User: The site on redox-active disulfide protein 2 from Halobacteria mixes greasy side chains, exposed backbone and charges across a helix and nearby loops. How can an antibody Fv cover the nonpolar parts while satisfying the polar ones?

Target: MKITVYADCRKCARLKETTEAVVEELGVDADVTEESDMTKLAEKGVMSPPGLEIDGEIVHNGTTPPADHIESILTDHAES

Starting Fv: VH: QVQLVQSGAEVKKPGASVKVSCKASGYTFAKYFLHWVRQAPGQGLEWMGYIYPKNDRIKYNEKFRGKATMTSDTSASTAYMELSSLRSDDTAVYYCARLDMYLTSLDYWGQGTTVTVSS VL: DIVMTQSPSTLSASVGDRVTITCKASQDIDDNLAWYQQKPGKAPKLLISDADTLQSGVPSRFSGSGSGTEFTLTISSLQPDDFATYFCQQTANNPVTFGQGTKLEIK

Co-folded model of the target and the binder:
Amino acid sequence: MKITVYADCRKCARLKETTEAVVEELGVDADVTEESDMTKLAEKGVMSPPGLEIDGEIVHNGTTPPADHIESILTDHAES
Amino acid sequence: QVQLVQSGAEVKKPGASVKVSCKASGYTFAKYFLHWVRQAPGQGLEWMGYIYPKNDRIKYNEKFRGKATMTSDTSASTAYMELSSLRSDDTAVYYCARLDMYLTSLDYWGQGTTVTVSS
Amino acid sequence: DIVMTQSPSTLSASVGDRVTITCKASQDIDDNLAWYQQKPGKAPKLLISDADTLQSGVPSRFSGSGSGTEFTLTISSLQPDDFATYFCQQTANNPVTFGQGTKLEIK
Repeated sequence: MKITVYADCRKCARLKETTEAVVEELGVDADVTEESDMTKLAEKGVMSPPGLEIDGEIVHNGTTPPADHIESILTDHAES
Repeated sequence: QVQLVQSGAEVKKPGASVKVSCKASGYTFAKYFLHWVRQAPGQGLEWMGYIYPKNDRIKYNEKFRGKATMTSDTSASTAYMELSSLRSDDTAVYYCARLDMYLTSLDYWGQGTTVTVSS
Repeated sequence: DIVMTQSPSTLSASVGDRVTITCKASQDIDDNLAWYQQKPGKAPKLLISDADTLQSGVPSRFSGSGSGTEFTLTISSLQPDDFATYFCQQTANNPVTFGQGTKLEIK
């Protein structure tokens, strides 16, 4: 599972850190990285950072979700 | 300095089409979303959609799908919006505006293009 | 669609007054809210981004606050130049939506 976090500087570390914590709690084997070039998010048709990408698909954007929301997102992705 | 200059006012009859242009300068046109917003006389602002010129990715407000067609010419730093099958309730001022993703806001606006549809 | 509801629709105030305009979102938009000023015959002008970030060149008497679903624009000491219509806007979700506008009348 490859996870990319797209966020501006003031949100980047928090969203990445929260996502890493949820991945560890769930025991999912995932590679979590961050992308600071927002034009990469824009190329995927998303205009409102932050963005959360799992295996090439944008699964969330526009708000900074709490840990339990991220957990739901990861769980839903793993079932598909 | 960032500037968006739109084409001039248009008077059209019902059933016609119109194409509004928005020429950008002072920034890298391809790297910013370009939005279209309309304002009917005496009314508020209504979002019509955007284009991302680098890859021509477009999102329409569903209200305007089939009415509006957005395109861009990156070599001319110009965005276009064509309105088809014009009706009197298409009478409005049409704005182009640049979105800054870091502000998540429309930071620069064109001067507006008045489109009047009358019999 | 996220509905943005502004209040009041029209506001009359005197020069020097403190004025507050409210914008409510129908769902949580975090801080993804902008405020615009529009004068008759002119394009909107961005005043505030991310709910509380003042744009360069905007007078410091303007301020914004809020997060989630409730937001305010405040003018601490109203000036004659502040006569305009004010719009809030969310960009958290498509379609992008604006509040209906607040017409600020000086008197």

Advisor: The structures here are modeled, so every effect on binding is a prediction, not a measurement. Numbering is sequential along each chain; antibody residues are marked heavy or light, and unmarked ones belong to the target. Initially the heavy chain covers the stretch from M38 to P49, while the light chain reaches R10, K11, M47, S48, G62 and T63.

User: Does heavy F33M/N55F make this binder stickier?

Advisor: No, it is predicted to be far less sticky. Heavy F33 lies against A42, V46 and M47, and heavy N55 hydrogen-bonds to the E43 backbone. Losing that ring or that amide could matter, but the variant has no reliable pose to examine.

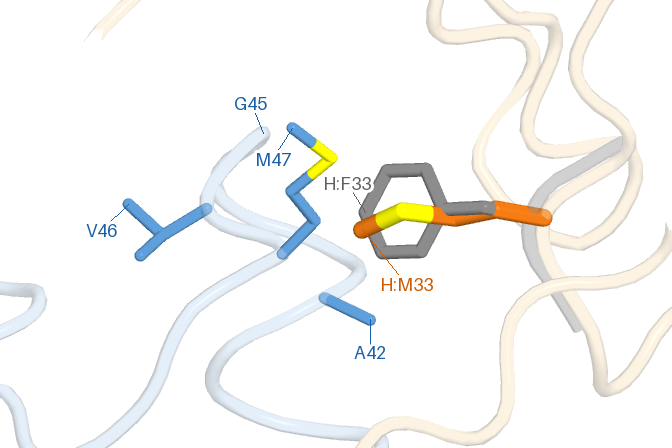
Heavy F33M, overlaid on the earlier pose, beside target A42, V46 and M47, with the old side chain gray, the new orange and target residues blue. The close-ups each come from a single predicted structure, whose polar contacts are dashed; only those that persist from model to model count as bonds in the text.

User: Does heavy L99I/Y102A with light T91D hurt binding?

Advisor: Yes, it badly hurts predicted binding. Originally heavy L99 touches M47, heavy Y102 covers M38, and the light T91 backbone bonds to S48. The new contacts are uncertain, though removing a ring and possibly burying a charge are both plausible costs.

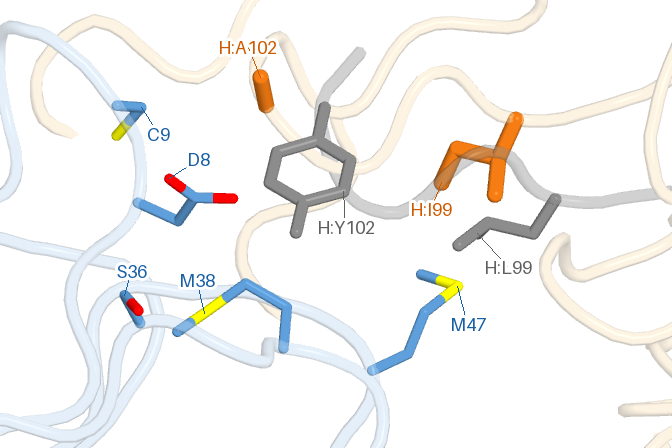
Heavy L99I/Y102A near target D8, M38 and M47.

User: Does heavy Y52I with light V96L retain less affinity than the starting design?

Advisor: Yes, it is expected to retain far less. Heavy Y52 rests on A42 and E43, and light V96 on M47. Both replacements are hydrophobic, so shape may be the problem, but the modeled pose is too uncertain to tell.

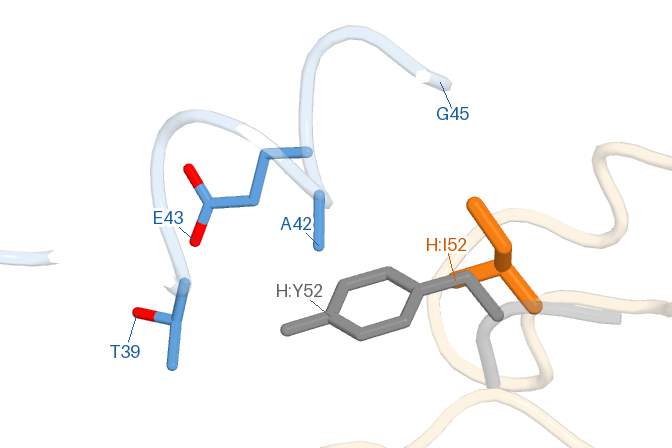
Heavy Y52I near target A42, E43 and G45.

User: What's the likely effect of heavy Y52I with light D50E/T91S?

Advisor: Likely a large loss in binding. The heavy Y52 ring goes again, while light D50, salt-bridged to R10, lengthens and light T91 loses a methyl group. No dependable pose emerges. Heavy Y52I is a recurring suspect, though never tested alone.

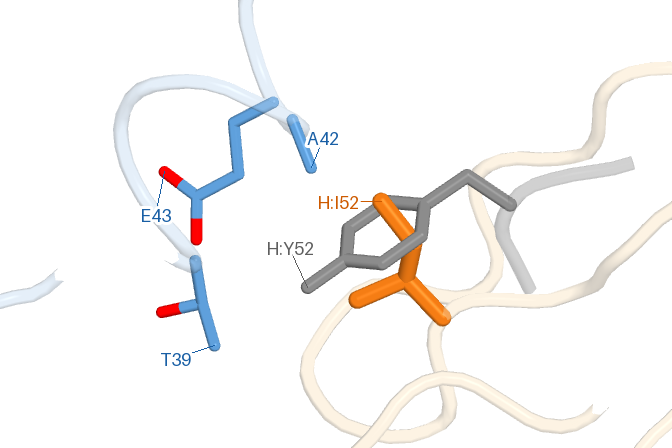
Heavy Y52I beside target T39, A42 and E43.

User: I need a binder at least as good as the start. Does heavy F33N with light T53Q clear that bar?

Advisor: No, it is predicted to fall far short. Light T53 only grazes R10, so the likelier cost is replacing heavy F33 with a small amide facing nonpolar A42, V46 and M47. The variant cannot be placed with confidence, and the starting design remains the incumbent.

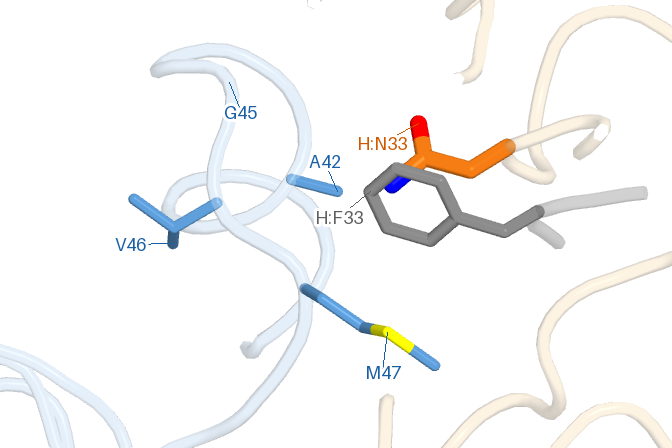
Heavy F33N beside target A42, V46 and M47.

User: Does heavy M101F/L103T with light N32K render the binder less effective?

Advisor: No, it is computed to be more effective and becomes the incumbent. Light K32 keeps the asparagine's hydrogen bond to the G62 backbone and adds bonds to S48 and the P49 backbone, so lysine's reach may help. Heavy F101 touches the same residues as the methionine, and heavy 103 makes no lasting contact either way. Elsewhere, light D50 and light D52 engage K11, and heavy T104 meets M47. No single substitution can claim the gain.

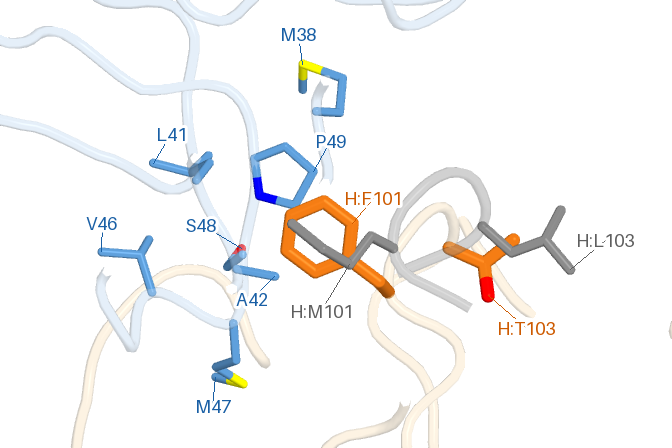
Heavy M101F/L103T with target M38, L41, A42, M47 and P49.

User: Does heavy R57I/F101W with light K32N make the new incumbent stickier?

Advisor: No, much less sticky in the prediction. Heavy I57 cannot make the arginine's hydrogen bond to the E43 backbone, and light N32 reaches only G62. Heavy W101 keeps just M38 from its nonpolar patch, suggesting that tryptophan is too bulky to settle there.

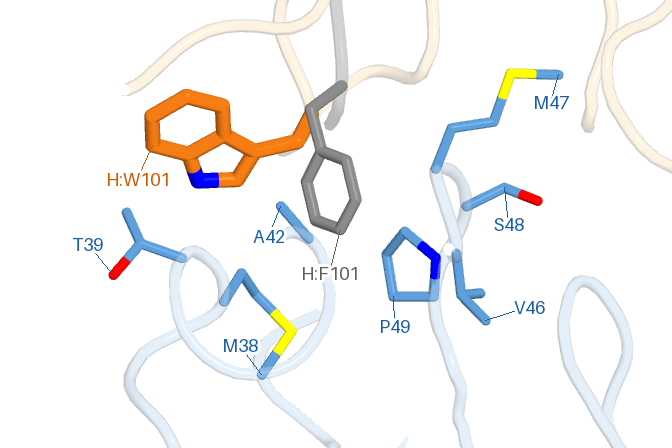
Heavy F101W near target M38, A42, M47 and P49.

User: Does heavy L99R/F101W hurt binding?

Advisor: Yes, modeled binding suffers severely. Both original residues touch M47. Arginine would bring a charge into that greasy neighborhood and tryptophan may crowd heavy 101, but there is no trustworthy pose to confirm either.

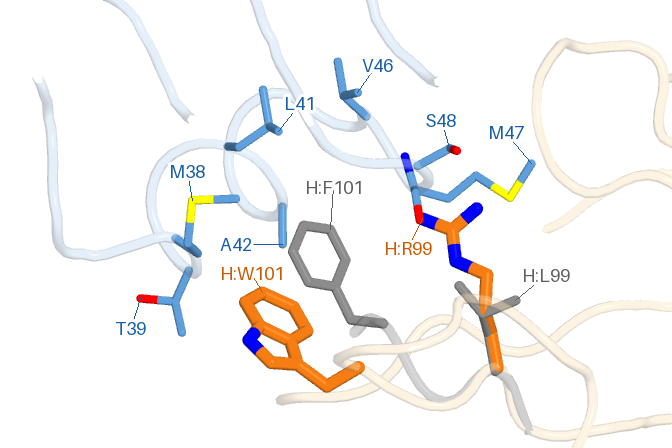
Heavy L99R/F101W, overlaid on the earlier pose, near target M38, A42 and M47.

User: Does heavy F33P/L99F retain less affinity than the incumbent?

Advisor: Yes, its predicted affinity is lower. Where heavy F33 spans A42, G45, V46 and M47, proline merely brushes A42. Heavy F99 meets P49 instead of M47. New contacts between heavy Y102 and R10 apparently do not repay the thinner cover on M47.

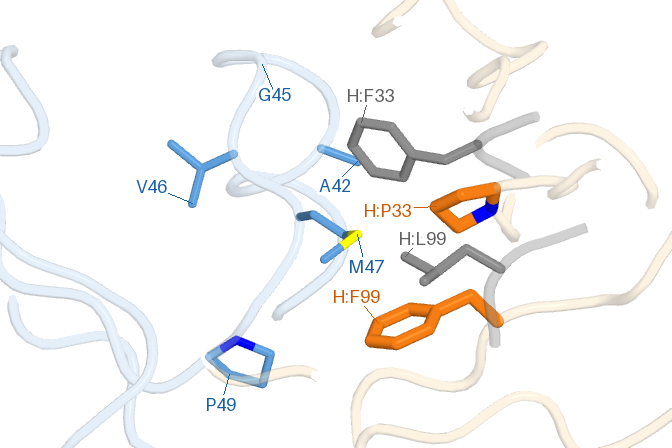
Heavy F33P/L99F beside target A42, V46, M47 and P49.

User: What's the likely effect of light K32Q/A92L?

Advisor: Likely a loss in binding. Light Q32 bonds to K11, giving up the lysine's bonds to S48, P49 and G62, perhaps because it is shorter and neutral. Light L92 rests on G62, which alanine only skims, but the salt bridge from light D31 to K11 disappears.

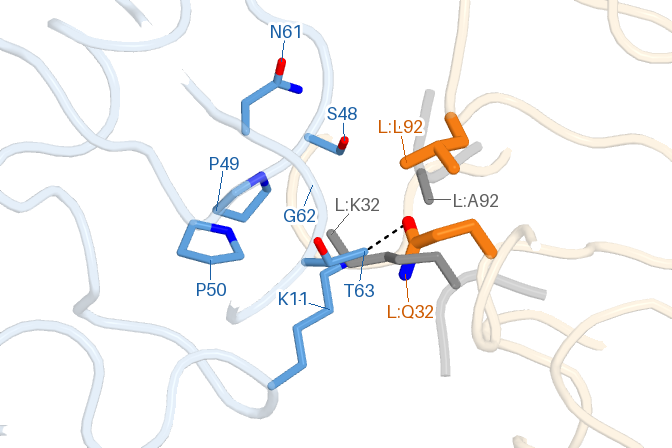
Light K32Q/A92L near target K11, S48, P49 and G62.

User: Is heavy Y50W/L99W at least as good as the incumbent?

Advisor: Yes, it is predicted to surpass it, and both substitutions carry forward. Heavy W99 keeps the leucine's contact with M47 and adds a hydrogen bond to its backbone. An indole offers both a nonpolar face and an NH donor, which may suit this spot. Heavy W50 stays on M47 and trades the tyrosine's bond to the G45 backbone for packing there, while light K32 loses its bond to S48. The gain belongs to the pair.

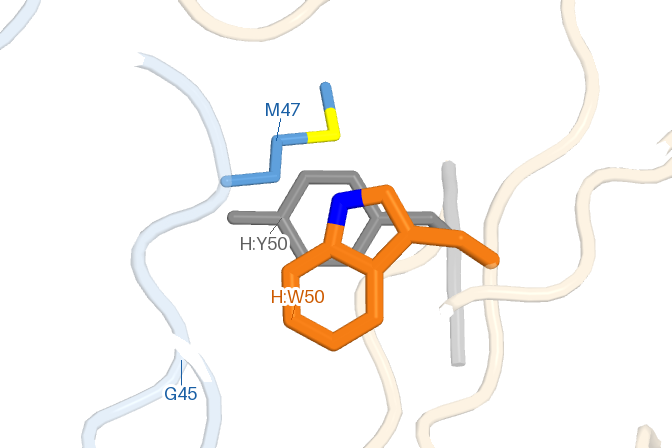
Heavy Y50W beside target G45 and M47.

User: Does heavy F101M with light T53D render the binder less effective?

Advisor: No, it is expected to be more effective, making it the new incumbent. With the tryptophans in place, heavy F101 touches only M38 and A42, whereas flexible methionine also reaches L41 and M47. Light D53 turns an idle position into a salt bridge with K11. Better fit, charge pairing or both could be responsible.

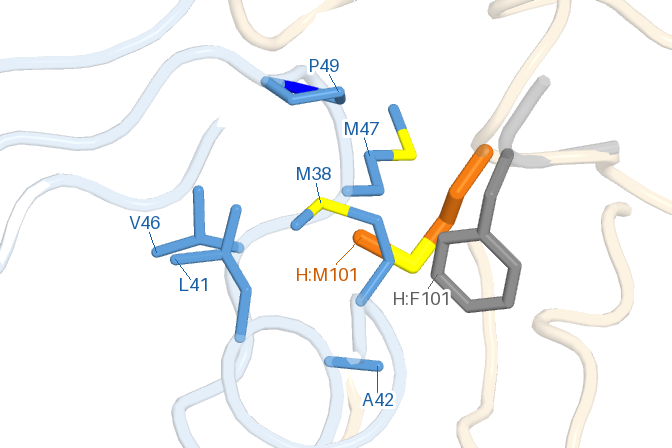
Heavy F101M beside target M38, L41, A42 and M47.

User: Does heavy Y52T with light K32P make it stickier?

Advisor: No, it is modeled as far less sticky. Heavy T52 hardly reaches A42 and loses E43. Proline has no donor to replace the bonds from light K32 to the P49 and G62 backbone, so both chains give up contacts.

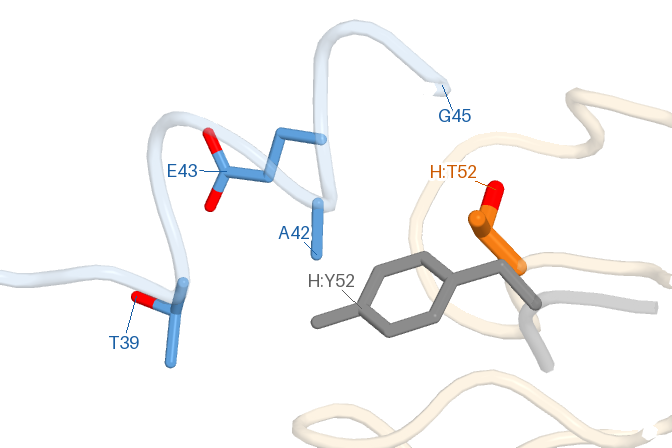
Heavy Y52T near target T39, A42 and E43.

User: Does heavy Y52V with light D52P hurt binding?

Advisor: Yes, predicted binding drops sharply. Valine seems too short to replace the tyrosine across A42 and E43, only grazing A42. Light P52 loses the aspartate's salt bridge to K11, and the bridge from light D53 goes too.

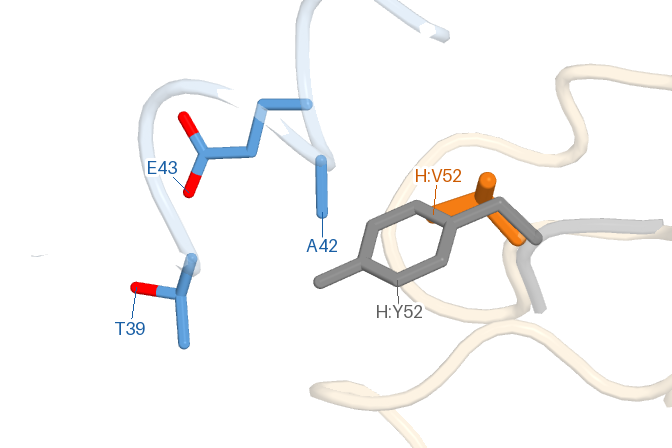
Heavy Y52V near target T39, A42 and E43.

User: Does heavy W50Y/Y52L retain less affinity than the incumbent?

Advisor: Yes, it is computed to retain less. Heavy L52 keeps A42 but loses E43, and heavy Y50 keeps M47 but loses G45. Light-chain bonds to G62 and K11 also vanish, which the local contacts do not explain.

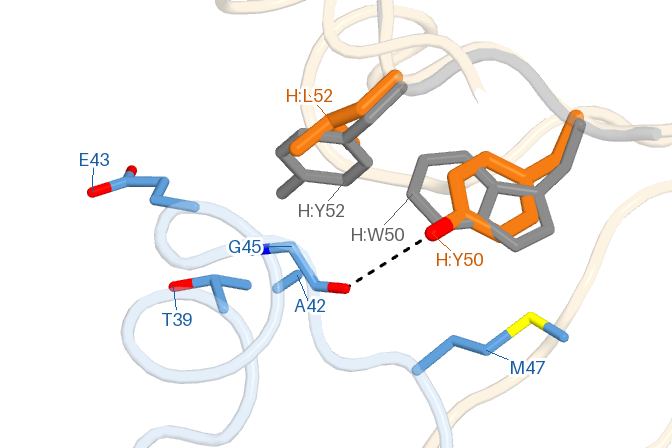
Heavy W50Y/Y52L beside target A42, E43, G45 and M47.

User: Which design comes out best?

Advisor: The one carrying heavy Y50W/L99W/L103T and light N32K/T53D, with heavy 101 back to methionine. It is predicted to bind far better than the start, with moderate confidence in the interface.

Final Fv: VH: QVQLVQSGAEVKKPGASVKVSCKASGYTFAKYFLHWVRQAPGQGLEWMGWIYPKNDRIKYNEKFRGKATMTSDTSASTAYMELSSLRSDDTAVYYCARWDMYTTSLDYWGQGTTVTVSS VL: DIVMTQSPSTLSASVGDRVTITCKASQDIDDKLAWYQQKPGKAPKLLISDADDLQSGVPSRFSGSGSGTEFTLTISSLQPDDFATYFCQQTANNPVTFGQGTKLEIK

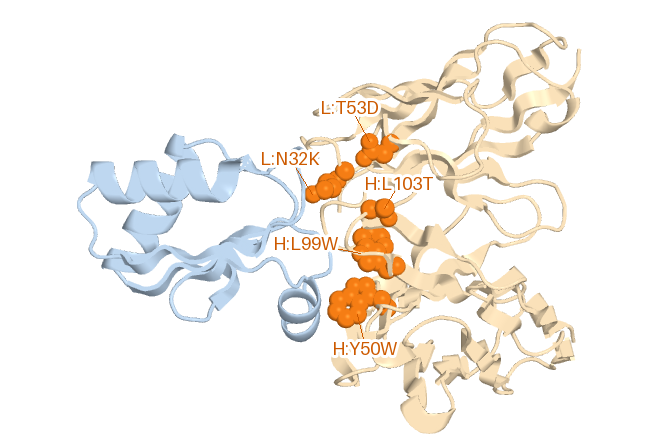
The final complex, with the target pale blue, the binder pale orange and side chains that differ from the start as orange spheres.

User: What does this target want from a binder?

Advisor: The predictions favor aromatic cover around M47, from heavy F33, heavy W50 and heavy W99, with heavy Y52 lying over A42 and E43. Alongside those rings, flexible methionine at heavy 101 appears to suit M38 and L41. They also favor donors that reach exposed backbone: heavy N55 and heavy R57 to E43, heavy W99 to M47, and light K32 to P49 and G62. Aspartates at light 31, 52 and 53 complement the charge of K11.

They disfavor variants that remove the ring at heavy 33 or 52, put arginine at heavy 99 or tryptophan at heavy 101, shorten light K32, or place proline at these contacts. Since the substitutions all come in groups, each positional preference remains an inference.